Fitting a minibinder to a Burkholderia cupin domain

A surface made of loops and strands poses a mixed chemical problem. Its exposed backbone needs hydrogen-bond partners, its nonpolar side chains can be sheltered from water, and its charges may attract or repel whatever comes near. The site on this target, a cupin domain-containing protein from Burkholderia, presented all three to an 89-residue minibinder. Every structure and outcome described here was computed, and none was measured.

Target sequence: MKLGLNESLARLDDEGTLFTTLFRHGTRDVELYRPRVEDGQTPHTRDEIDVITTGASRFVVDGRECGVAAGDTLFVPAHAAHRFVGFSDDFSTRVFFHGPEGGERARDA

Starting binder sequence: GEALVLKAGDRTLKVIKNEKTKKYDVEVKDGNKTLTLKDVASKDIIIQRQSSTHPVLVIVEHENKKYYFQFALKNGSKKFDKFKFKVEN

The two are predicted to dock like this:
Amino acid sequence: MKLGLNESLARLDDEGTLFTTLFRHGTRDVELYRPRVEDGQTPHTRDEIDVITTGASRFVVDGRECGVAAGDTLFVPAHAAHRFVGFSDDFSTRVFFHGPEGGERARDA
Amino acid sequence: GEALVLKAGDRTLKVIKNEKTKKYDVEVKDGNKTLTLKDVASKDIIIQRQSSTHPVLVIVEHENKKYYFQFALKNGSKKFDKFKFKVEN
Repeated sequence: MKLGLNESLARLDDEGTLFTTLFRHGTRDVELYRPRVEDGQTPHTRDEIDVITTGASRFVVDGRECGVAAGDTLFVPAHAAHRFVGFSDDFSTRVFFHGPEGGERARDA
Repeated sequence: GEALVLKAGDRTLKVIKNEKTKKYDVEVKDGNKTLTLKDVASKDIIIQRQSSTHPVLVIVEHENKKYYFQFALKNGSKKFDKFKFKVEN
């Protein structure tokens, strides 16, 4: 199965929403997300990986801020406060929710 | 231009940016009814996604009122099919 970016963006517009779930398997939810105006996200209960697909933004997690652009990968642990700030008009990101409610424990070495 | 368009069947919410003033108009259509909130500052528009049911909540403060527009999915749906709206003074 291929989840093409252009098809995913068109699907988002057709559905009239900020995000769309592209794929579900096991604990994994894969979506495309485009924040608009001000990103008012509430913390998620599962671990999250973002892969920036288009555009650029600043990203705030637990009060720390960094710049992100297409190709960058972000990890957001469960319950962490986070949001995109100052994103470009074409900004979009793949969002992967995975694992259990509350997040996964660190591996023992 | 159009900064956001949300749809639930024939009901729409649009957030439209005025590039000269950097303020937004929020236009909500529900059948033949139209509500327009003019000249809203960006800080007075909060767009939230929530993880439990994937609803979108748009909160707008305008002229000392607080508007809540909620777009939600039925279980298993790919498109919003529920729209709720309330105003607090």

In the starting model, the binder's first strand lay against target Gly16, Thr17, Leu18 and Arg36, while its fifth strand met target Val37 and Gly40. Each variant was made from, and compared with, the best design so far, called the template.

Together, K7P and R49Y lowered the binder's predicted affinity. Binder Lys7 had shared a backbone hydrogen bond with target Gly16, and binder Arg49 had formed a salt bridge with target Glu31. Proline lacks a backbone NH and tyrosine lacks a positive charge, so either mutation could have hurt, but the variant could not be placed reliably enough to inspect its contacts.

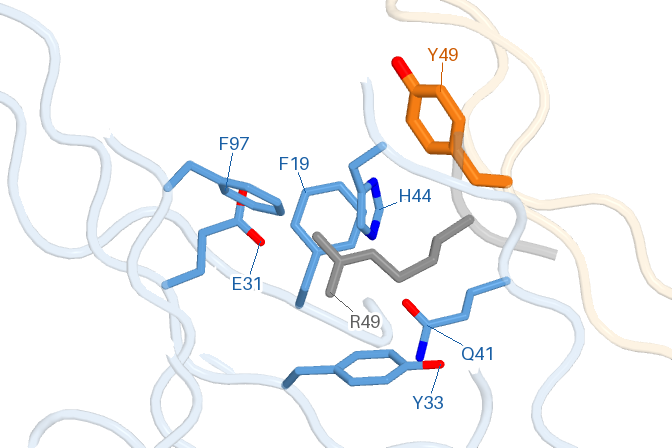
R49Y, with the old side chain in gray, the new one in orange, and target residues including Phe19, Glu31 and Tyr33 in blue. These views use one predicted model apiece and draw its polar contacts as dashes; a bond that most other predictions lack is treated as absent in the text.

For the D44V and K78D variant, the predicted result was a gain in binding over the template. Binder Lys78 had sat in a loop near target Arg11, a like charge, whereas Asp78 formed a salt bridge with target Arg24. On the fifth strand, Val44 rested against target Val37, where the aspartate had found no lasting partner. Better charge pairing and added nonpolar contact may both have helped. This variant became the template.

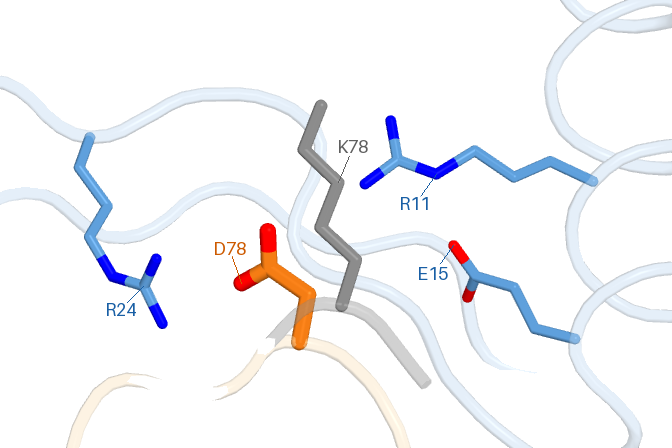
K78D beside target Arg11, Glu15 and Arg24.

The binder with K43L, V44N and Q50D was predicted to outbind the template. Two neighbors on the fifth strand exchanged roles: position 43 gave up a salt bridge with target Glu38 to lie against Val37, while position 44 left Val37 to hydrogen-bond with Glu38. In the following loop, position 50 moved its hydrogen bonds from target Thr45 to Thr42. The contributions could not be separated, and all three mutations were carried forward.

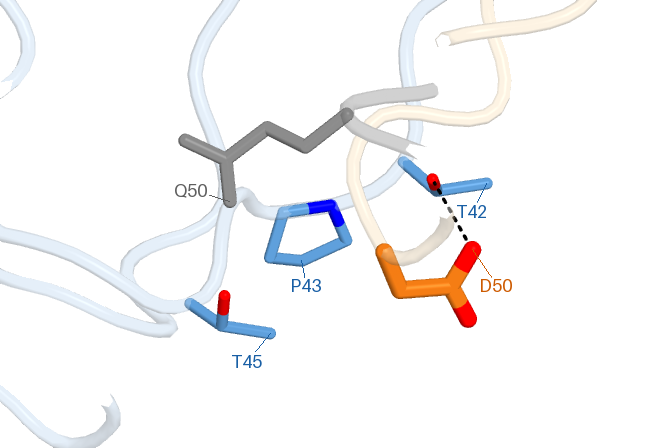
Q50D near target Thr42, Pro43 and Thr45, with the old binder laid onto the new pose.

The variant carrying L43R, Q48Y and H54R behaved in the prediction as a severely compromised binder. Binder Leu43 had covered target Val37, and binder His54 had lain against target Phe19 and Phe97. Both arginines only grazed the target, suggesting that long, charged side chains replaced that packing poorly. Binder Tyr48 reached target Gly40 and Gln41, but the binder shifted and its Lys7 lost the backbone bond to target Gly16.

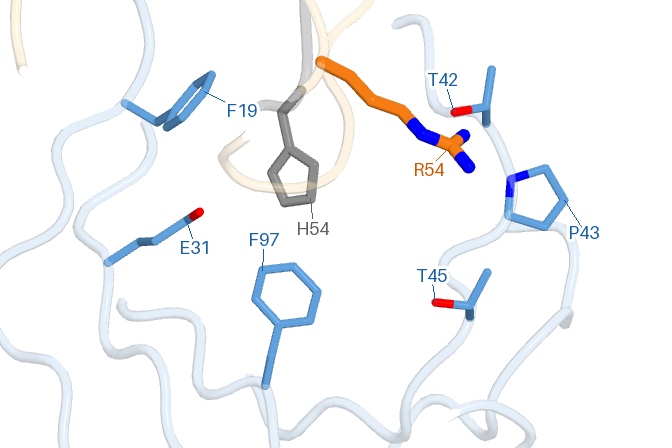
H54R with target residues including Phe19, Thr42 and Phe97.

Against the target, the L4V and K79Q variant was predicted to perform worse than the template. On the first strand, Leu4 had touched both Leu18 and Arg36 of the target, while the shorter valine reached only Arg36. Loop position 79 kept its contact with target Glu15 but no longer offered an opposite charge. Either reduced reach or weaker attraction could explain the loss.

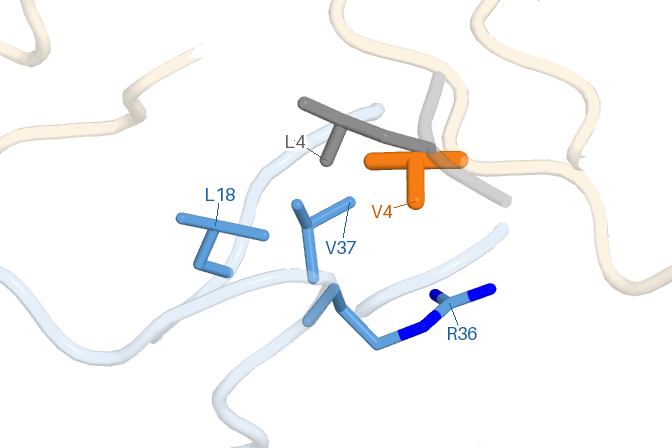
L4V beside target Leu18, Arg36 and Val37.

With V5L, K7Q and Y24V introduced, the modelled affinity fell. Binder position 5 remained peripheral, and Gln7 kept the backbone bond to target Gly16 but lost contact with Glu15. On the third strand, Tyr24 had extended to target Val37, a gap that valine was apparently too short to span. Binder Leu43 also came away from that target residue.

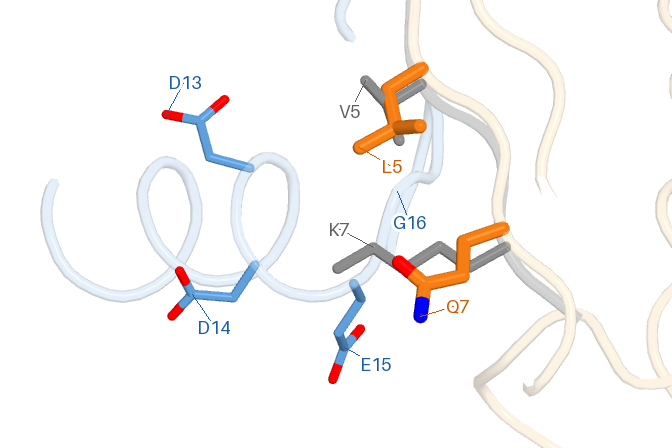
K7Q and V5L along the target stretch from Asp13 to Gly16.

The effect of I47F and R49K was to lower predicted affinity. On the fifth strand, Phe47 kept the isoleucine's packing partners but lost the backbone bond to target Gly40. Binder Lys49 paired with target Glu48, where arginine had paired with Glu31. Elsewhere, binder Asp78 lost its salt bridge, and binder Asp50 gained one with target Arg46 while approaching the like-charged Asp29. The rearranged contacts seemingly did not repay those given up.

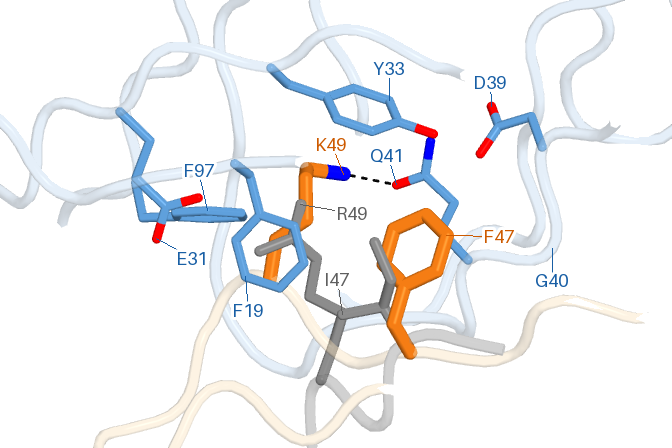
R49K and I47F near target Phe19, Glu31, Tyr33 and Gly40, with the old binder laid onto the new pose.

When binding was computed for A3L, Y24D and R49H, the result was a large loss relative to the template. Binder Ala3 had hardly met the target, but Tyr24 had touched target Val37, and Arg49 had bonded to target Glu31, Gln41 and Thr42. No dependable arrangement of the new complex emerged. Plausibly, aspartate suited the nonpolar Val37 poorly, and a short, mostly neutral histidine could not stand in for arginine.

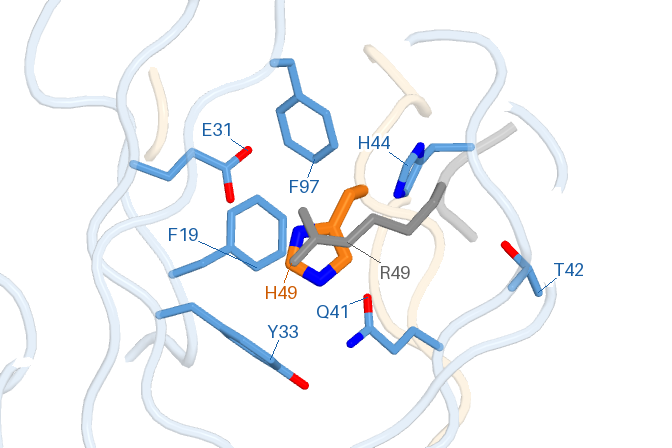
R49H among target residues including Glu31, Gln41, His44 and Phe97.

The binder with A3E and D50Y underperformed the template in the prediction. Near the binder's N terminus, Glu3 gained a backbone hydrogen bond to target Arg36. Binder Tyr50, however, merely leaned on target Thr42, where aspartate had made hydrogen bonds, and binder Asn44 and Ile45 lost their bonds to target Glu38. The missing polar contacts may have outweighed the new one.

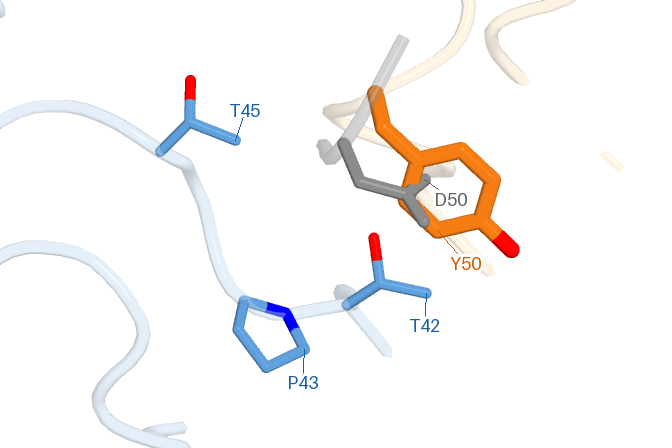
D50Y beside target Thr42, Pro43 and Thr45.

The variant with A3S, L43F and D78N was modelled as a weaker binder. Binder Ser3 made a backbone bond to target Arg36, and Phe43 stayed on target Val37. Binder Asn78 hydrogen-bonded to target Thr20 and Thr21 in place of the salt bridge to Arg24. Because asparagine is close to aspartate in shape, this hinted that the charge mattered, although the other mutations clouded the comparison.

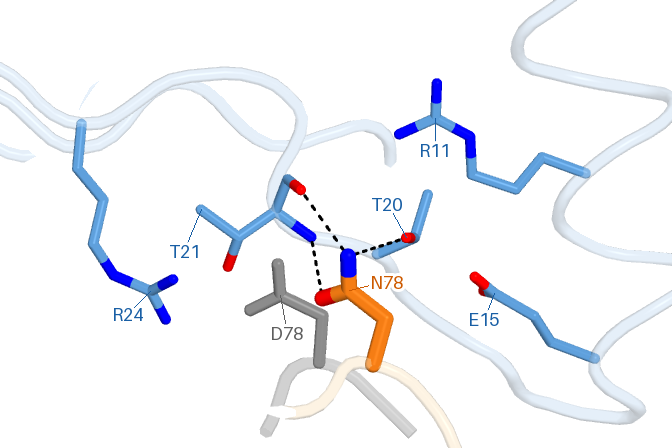
D78N with target residues including Thr20, Thr21 and Arg24.

Against the target, the A3K, Y24R and L43I variant had poorer computed binding than the template. Binder Lys3 added a salt bridge to target Asp89, and Ile43 preserved the contact with target Val37. Binder Arg24 only brushed that valine, however, and hydrogen bonds to target Glu38 disappeared. An extra salt bridge at the margin was apparently insufficient compensation.

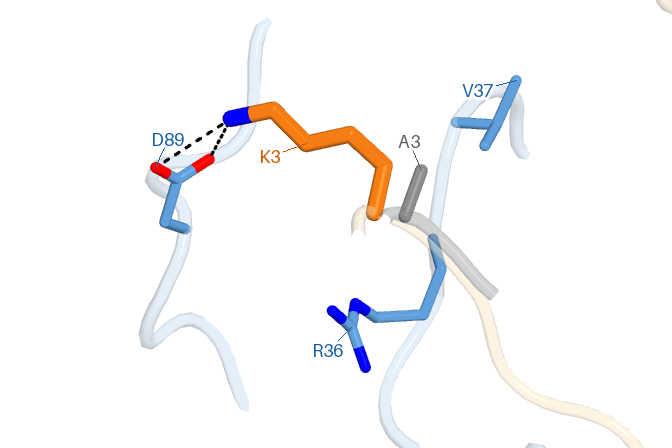
A3K near target Arg36, Val37 and Asp89.

Once I47V and R49H were introduced, predicted affinity dropped. Binder Ile47 had nestled among target Leu18, Phe19, Tyr33 and Gln41. Valine, one carbon smaller, kept the backbone bonds but packed against only Phe19. Binder His49 still hydrogen-bonded to target Glu31, though without a salt bridge. Each mutation thus preserved only part of the original residue's role, a likely reason for the decline.

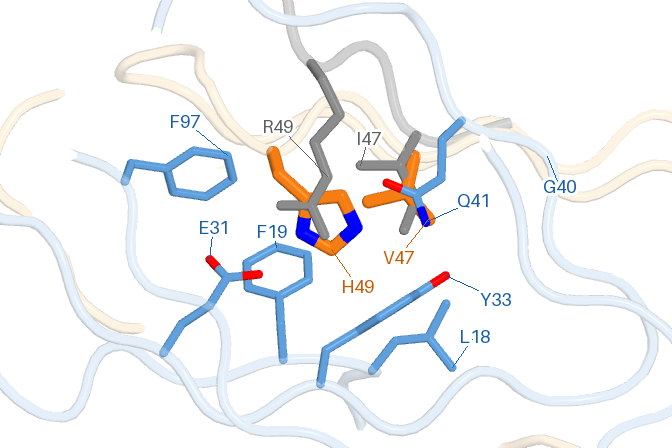
R49H and I47V among target residues including Leu18, Phe19, Glu31 and Tyr33.

In combination, I47K and D78Y sharply lowered predicted affinity. Binder Lys47 reached target Glu31 to form a salt bridge, but it left Leu18 and brought a charge alongside the target's Phe19 and Tyr33, where shedding water is probably costly. Binder Tyr78 lay against target Thr21 and Arg24 with no charge to pair with the arginine. Binder His54 and Phe80 also lost touch with target Phe19.

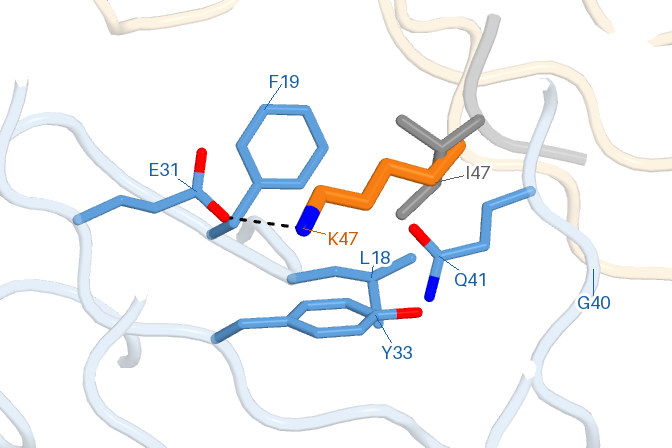
I47K among target residues including Leu18, Phe19, Glu31 and Tyr33.

For D50Q and H54S, the computed result was a gain in binding over the template. Binder position 50 returned to its starting glutamine, now hydrogen-bonding to target Arg46 and touching Phe97 instead of bonding to Thr42. In the same binder loop, the small Ser54 retained contact with target Phe19 and released Phe97, perhaps making room for the glutamine. Both mutations entered the template.

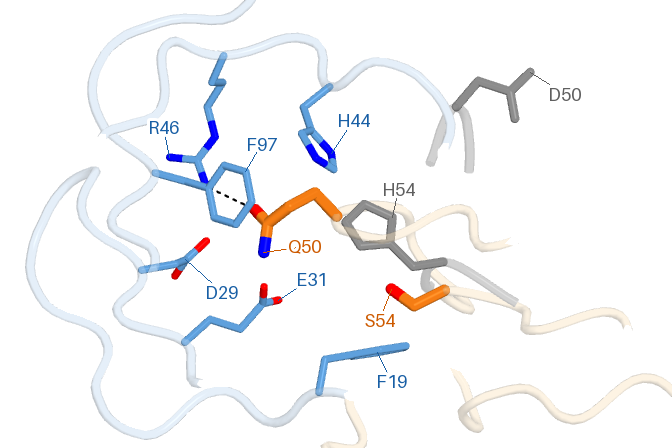
D50Q and H54S near target Phe19, Arg46 and Phe97, with the old binder laid onto the new pose.

The binder with I46V and Q50S was predicted to fall far short of the template. Position 46, on the fifth strand, only skimmed target Gly40 and Thr42 with either side chain. Binder Ser50 made no persistent contact, forfeiting the glutamine's hold on target Arg46 and Phe97, while binder Ser54 and Phe80 slipped off target Phe19. Lost reach at position 50 seemed the likelier cause, though it was not tested alone.

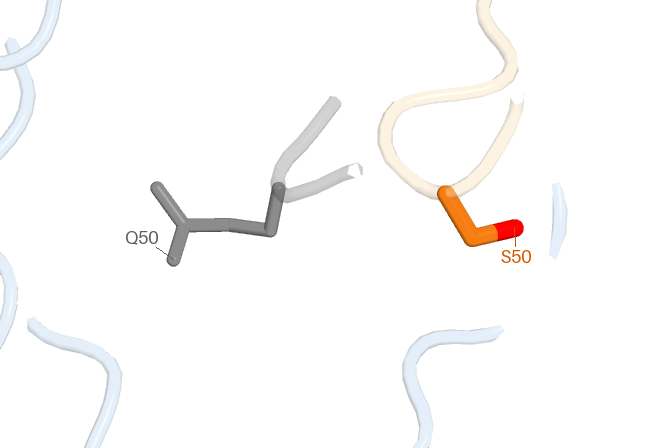
Q50S, with the old binder laid onto the new pose.

The I45V and F80W variant behaved as a much weaker binder in the model. On the fifth strand, Val45 still touched target Val37 and gained a backbone bond to Gly40, but no longer packed against Glu38. Binder Phe80 had rested on target Thr17 and Phe19, whereas tryptophan found no stable contact. The larger ring may not have fitted between this binder loop and the target.

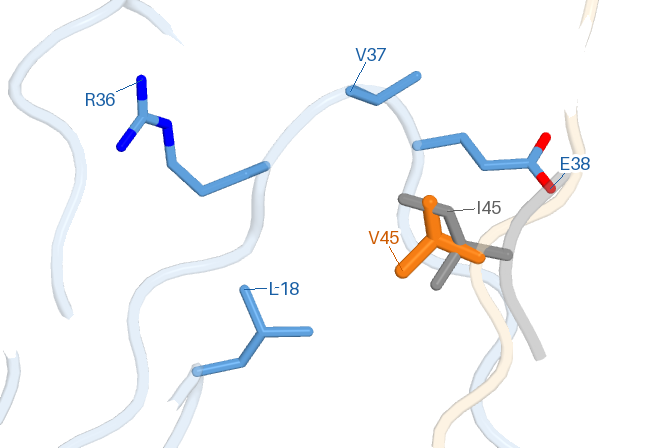
I45V beside target Leu18, Arg36, Val37 and Glu38.

Against the target, the L4E and K7R variant was expected to bind less well than the template. Binder Glu4 kept the leucine's partners and hydrogen-bonded to the backbone of target Arg36. Binder Arg7 bonded to the backbone of target Asp13 and Asp14 while leaving Glu15. These mostly added contacts did not explain the result, although a charge beside target Leu18, or binder Ile45 parting from target Glu38, may have been costly.

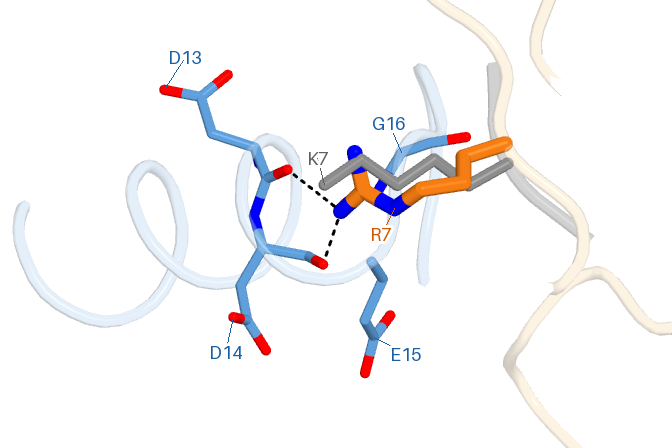
K7R along the target stretch from Asp13 to Gly16.

The best design overall was the template formed by D50Q and H54S. It differed from the start by K43L, D44N, H54S and K78D, ranked far above it in predicted binding, and had a confidently modelled interface.

Final binder sequence: GEALVLKAGDRTLKVIKNEKTKKYDVEVKDGNKTLTLKDVASLNIIIQRQSSTSPVLVIVEHENKKYYFQFALKNGSDKFDKFKFKVEN

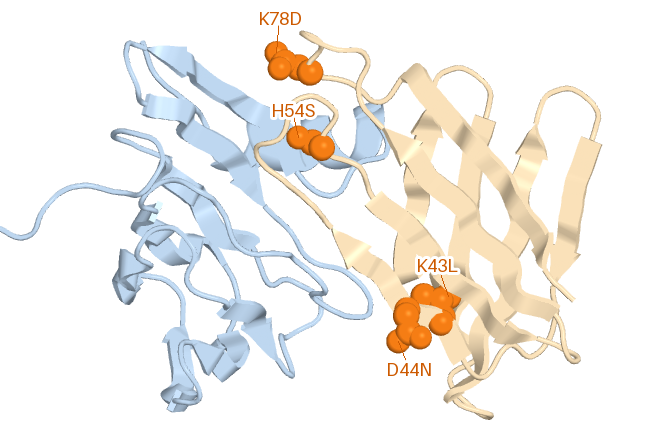
The whole final complex, with the target in pale blue, the binder in pale orange, and side chains that differ from the start as orange spheres.

For this target, the predictions favored backbone pairing supported by closely fitted side chains. Binder Lys7 paired with target Gly16, and binder Ile47 with target Gly40 and Thr42. Around these bonds, the binder's Leu4, Ile47, Val56 and Phe80 supplied nonpolar cover for target Leu18 and Phe19, while its Tyr24 and Ile45 covered target Val37. The preferred polar partners were an arginine at binder position 49 for target Glu31, an aspartate at 78 for target Arg24, and a glutamine at 50 for target Arg46, accompanied by a small serine at 54.

The predictions disfavored variants that put charges at binder positions 4, 24, 47 or 54, shortened the packing side chains at 4, 24, 45 or 47, enlarged Ile47 or Phe80, or replaced Lys7, Arg49 or Asp78. Because every variant combined mutations, these preferences remain inferences about individual positions. Across the series, a new hydrogen bond or salt bridge often failed to improve predicted binding when established contacts were lost alongside it.